The target was a bacterial winged helix-turn-helix transcriptional regulator.

Target sequence: MNQIEETTLNVTEFQLVEFQKLIARLFQCCQDRMQYQSDRFKLPDAELRCILSFEDERYLTPKNIASRMNVGKSRVTKIISGLEEKKLIQRIKDPEDSRIYLISLTNAGKKKVLKIKQFHDDIHEKILLQVNQEQRKNMLANLDLLKACMEAGKEMMK

Starting minibinder sequence: PPRITTPAARREARRIILEALRAAEEVGTPEAIEAALSRVRELRSRMSRDDAEEIVAVPMRQLLEMLRALR

All structures and outcomes were computed rather than measured, and real binding may differ from these predictions.

## Mutant 1: M60Q

M60Q replaced a methionine in binder helix 3 that lay against target E96. The mutant was predicted to be a stronger binder than the starting design and became the parent. Q60 kept the packing and added a hydrogen bond to E96, while binder R49 gained contact with target R99 and I100. These contacts did not establish which change, if any, was responsible.

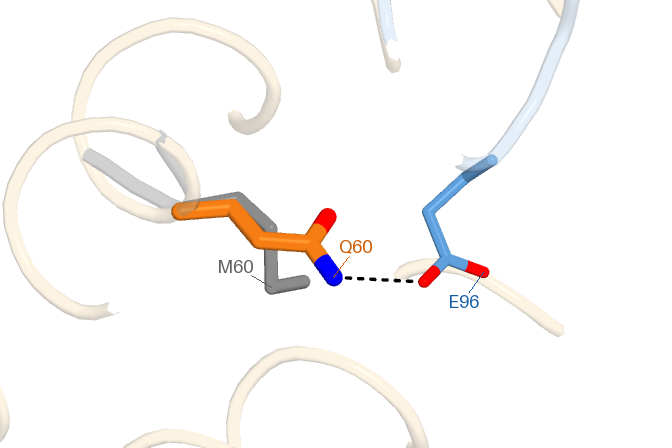
M60Q beside target E96, with the old side chain in gray, the new one in orange and the target residue in blue. Each close-up shows one of several predicted models, with close polar atoms joined by dashes; the text goes by what most predictions agree on, which may be fewer bonds.

## Mutant 2: R44N

R44N shortened and neutralized a helix 2 side chain that formed a salt bridge with target D94 and rested against E96. In the model, the mutant greatly underperformed the parent and was dropped. It could not be placed reliably on the target. Asparagine probably lacked the reach and charge to engage this acidic loop.

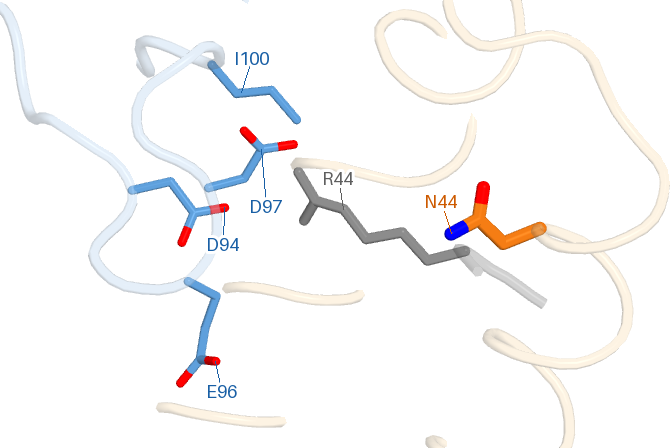
R44N with target D94, E96, D97 and I100.

## Mutant 3: Q62K

Q62K added a positive charge in helix 3, where the glutamine only grazed target E57. Predicted binding improved, and the mutation was carried forward alongside M60Q. K62 formed a salt bridge with target E57, so the gain likely came from turning a marginal contact into a charge pair.

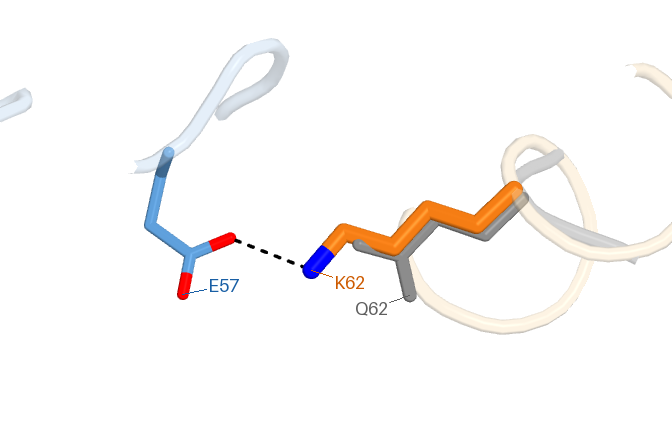
Q62K with target E57.

## Mutant 4: Q60Y

Q60Y put an aromatic ring in place of the helix 3 glutamine that touched target E96 and hydrogen-bonded to it. Modelled in complex with the target, the mutant seemed to bind about as well as the parent, which was retained. Y60 preserved both interactions and also reached target P95, but the extra contact brought no evident benefit.

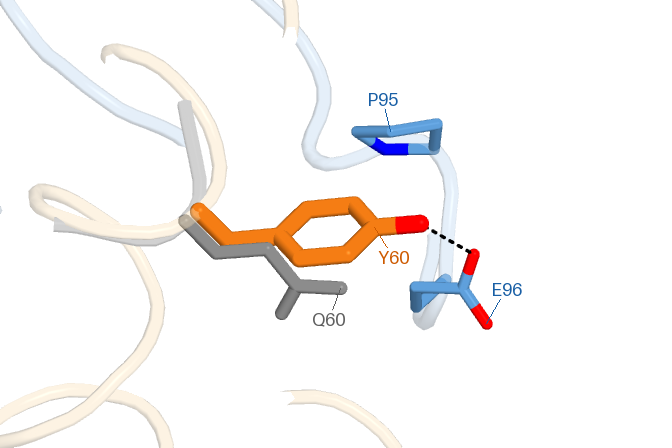
Q60Y with target P95 and E96.

## Mutant 5: E53H

E53H replaced a helix 3 glutamate nestled against target T61, K63 and I100. That residue made a backbone hydrogen bond to T61 and also bonded to the main chain of K63. According to the model, the mutation probably lowered affinity sharply, and it was rejected. No dependable bound arrangement emerged, suggesting that the histidine ring could not reproduce the glutamate's hydrogen-bonding geometry.

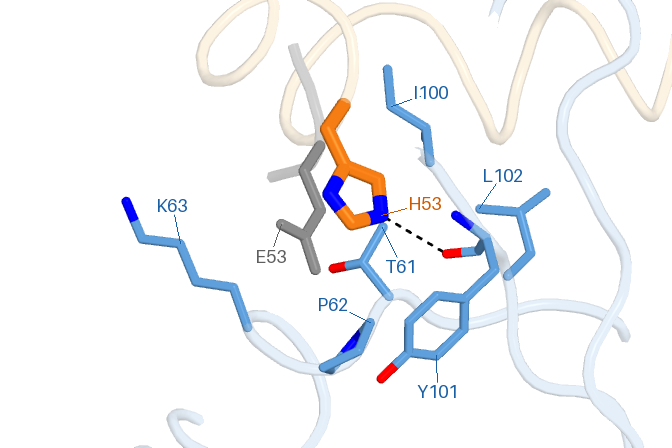
E53H among target T61, P62, K63, I100, Y101 and L102.

## Mutant 6: R44H

R44H exchanged the helix 2 arginine that paired with target D94 and leaned on E96. Predicted binding was far weaker than the parent's, so the arginine stayed. H44 made no consistent contact with the target. Binder R49 gained a hydrogen bond to the backbone of target R99 but left I100, and binder Q60 lost its hydrogen bond to target E96. Like asparagine, the short and mostly neutral histidine appeared unable to replace the salt bridge.

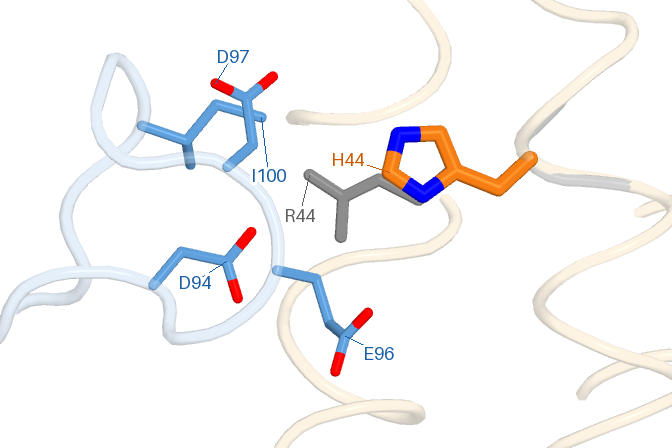
R44H with target D94, E96, D97 and I100.

## Mutant 7: R41K

R41K swapped one basic residue for another in helix 2, at a salt bridge with target E96. The mutant was predicted to be about as effective a binder as the parent and was not adopted. K41 maintained the bridge, although binder Q60 no longer packed against target E96. Either positive side chain seemed sufficient here.

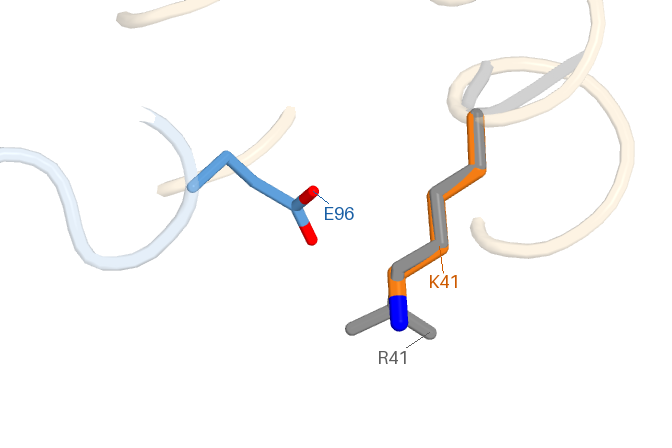
R41K with target E96.

## Mutant 8: E53D

E53D removed one methylene from the helix 3 glutamate that contacted target T61, K63 and I100. The modelled binder fell far short of the parent and was discarded. Its position on the target was uncertain. Because aspartate kept the charge, the loss suggested that length mattered, perhaps for reaching the backbone of target K63.

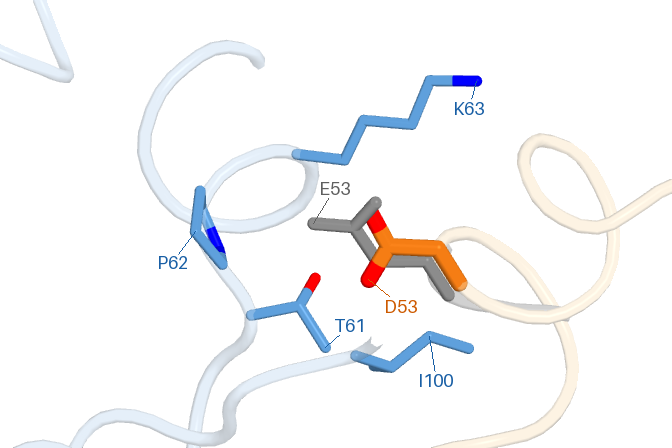
E53D with target T61, P62, K63 and I100.

## Mutant 9: K62H

K62H replaced the helix 3 lysine that paired with target E57. Computed binding was worse than the parent's, and the lysine was kept. H62 lay against target Y59 and made no salt bridge. Both glutamine and histidine thus ranked below lysine, consistent with a preference for positive charge near E57.

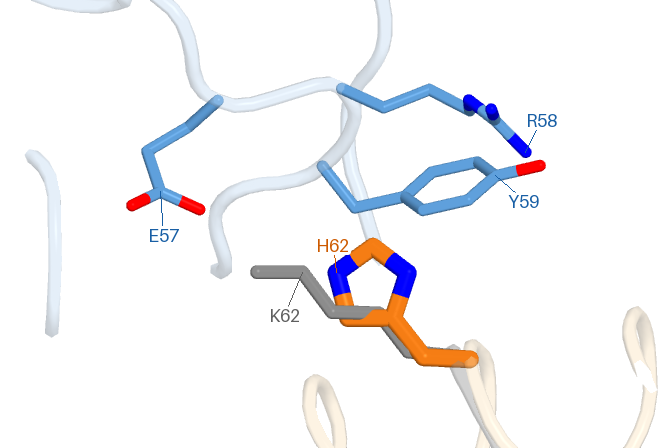
K62H with target E57, R58 and Y59.

## Mutant 10: V58Y

V58Y enlarged a helix 3 valine that sat against target Y59 and L60. When modelled with the target, the mutant appeared to be a much weaker binder than the parent and was set aside. The prediction did not settle on a reliable complex. The likeliest explanation was that a tyrosine ring could not fit a space suited to a small hydrophobic side chain.

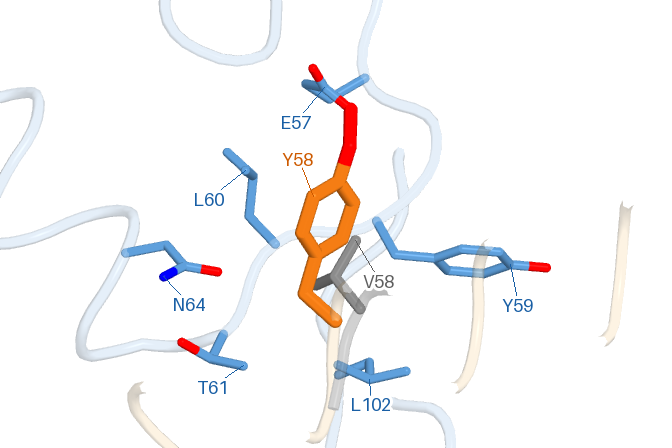
V58Y among target E57, Y59, L60, T61, N64 and L102.

## Mutant 11: Q60F

Q60F substituted a nonpolar ring for the helix 3 glutamine that lay against target E96 and hydrogen-bonded to it. The model indicated that affinity probably changed little, and the parent was retained. F60 kept the packing without the hydrogen bond. That bond therefore seemed dispensable, leaving glutamine's earlier advantage over methionine unexplained.

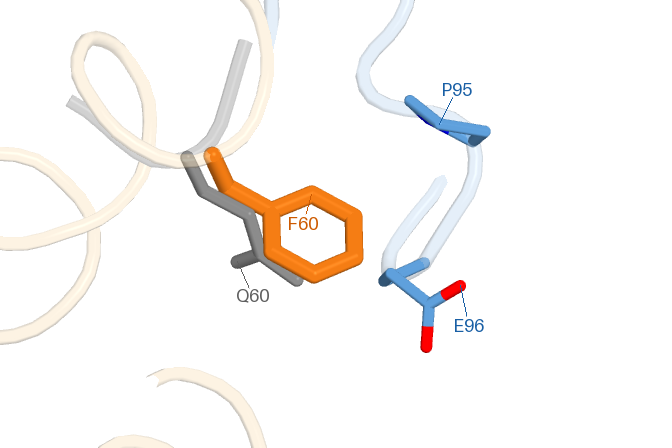
Q60F with target P95 and E96.

## Mutant 12: E65S

E65S truncated a helix 3 glutamate that formed a salt bridge with target R58 and both packed against and hydrogen-bonded to Y59. Relative to the parent, binding was predicted to be weaker, and the mutation was dropped. S65 retained only the hydrogen bond to target Y59, which apparently could not compensate for the lost charge pair and packing.

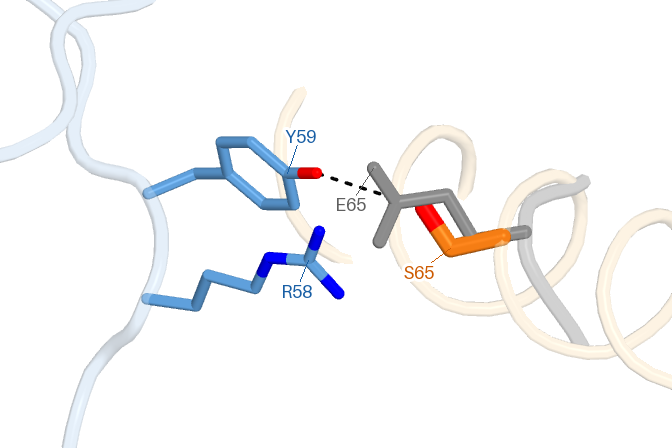
E65S with target R58 and Y59.

## Mutant 13: E53Q

E53Q neutralized the helix 3 glutamate beside target T61, K63 and I100 while preserving its length. The mutant was expected to be a far weaker binder than the parent and was rejected. Q53 still touched target I100 but lost T61 and K63, bonding instead to the backbone of Y101.

Binder E54 also lost its backbone hydrogen bond to target N64, and binder V58 shifted from target L60 to L102. Target E96 gained a salt bridge with binder R44 but lost its packing with Q60. Taken with the histidine and aspartate results, this implied that position 53 needed both a carboxylate and glutamate's reach.

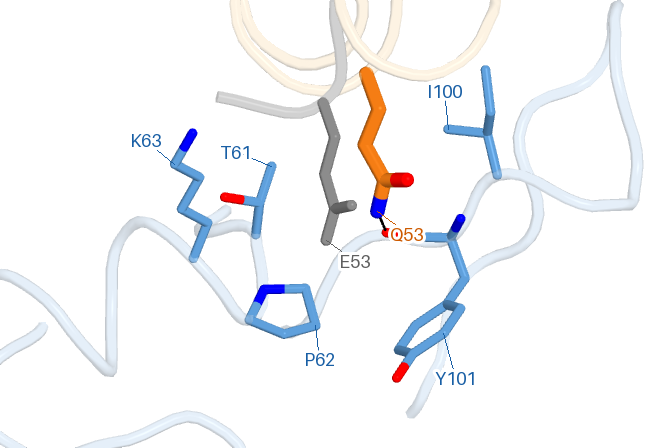
E53Q with target T61, P62, K63, I100 and Y101.

## Mutant 14: R61Y

R61Y replaced a helix 3 arginine that lay across target Y59 and L102. In the prediction, the mutant outperformed the parent by a wide margin and became the new parent. Y61 kept both contacts and extended to target I92 and P95. Binder V58 gained contact with target L102, and binder K62 with target Y59, while binder Q60 lost its hydrogen bond to target E96. An aromatic ring probably covered this largely hydrophobic patch better than a flexible, charged side chain.

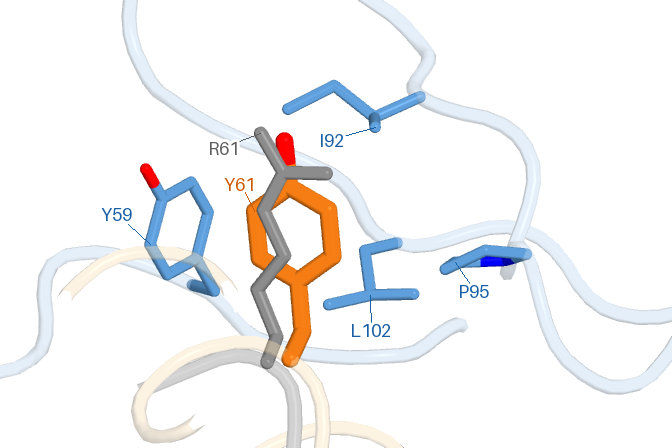
R61Y with target Y59, I92, P95 and L102.

## Mutant 15: R49E

R49E reversed the charge of a helix 3 arginine that touched target R99 and I100, close to the positive charge of R99. Computed binding was roughly equivalent to the parent's, and the arginine was kept. E49 preserved the packing and formed a salt bridge with target R99, but now sat near the negative D97. The new attraction may have been offset by the new repulsion.

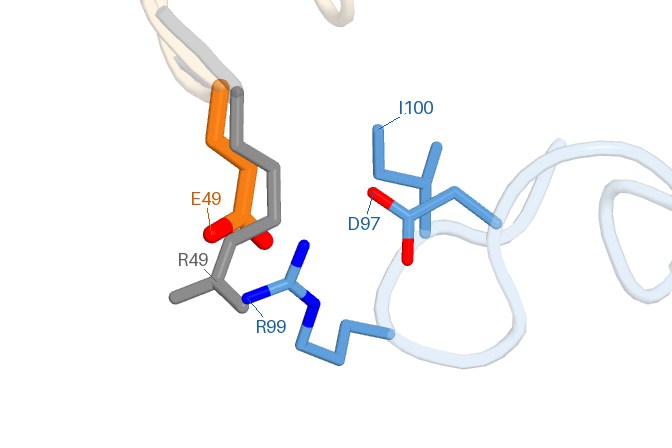
R49E with target D97, R99 and I100.

## Mutant 16: E65Y

E65Y put an aromatic residue in place of the helix 3 glutamate that engaged target R58 and Y59. In the modelled complex, the mutant seemed a weaker binder than the parent, and it was not kept. Y65 only brushed target R58 and lost the interactions with Y59. As with serine, the missing salt bridge and packing were the likely cause.

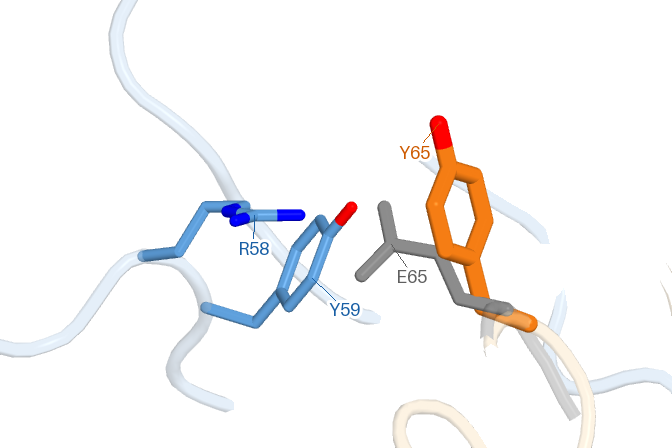
E65Y with target R58 and Y59.

## Final design and target preferences

The best design carried M60Q, Q62K and R61Y. It was predicted to bind far better than the starting design, and its interface was modelled with confidence.

Final sequence: PPRITTPAARREARRIILEALRAAEEVGTPEAIEAALSRVRELRSRMSRDDAEEIVAVPQYKLLEMLRALR

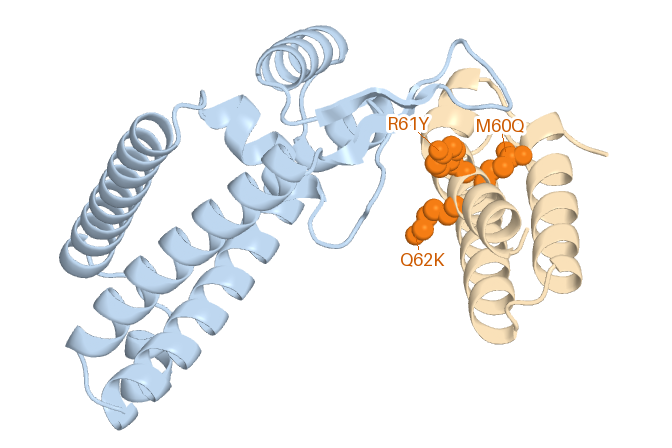
The final complex, with the target in pale blue, the binder in pale orange and the side chains that differ from the start as orange spheres.

The predictions favored a binder with a hydrophobic center in helix 3: a compact valine at 58 against target Y59, L60 and L102, and a tyrosine at 61 spanning target Y59, I92, P95 and L102. They also strongly favored glutamate at binder position 53, against target T61 and K63, and arginine at 44, opposite target D94. Lysine at 62 and glutamate at 65 were preferred as partners for target E57 and R58, respectively.

Other binder positions were more tolerant. Arginine and lysine ranked alike at 41, as did arginine and glutamate at 49, and glutamine, tyrosine and phenylalanine at 60, where methionine fared worse. The predictions argued against a bulky ring at 58, a shortened or neutral residue at 53, short uncharged residues at 44, and giving up the charge pairs at 62 and 65.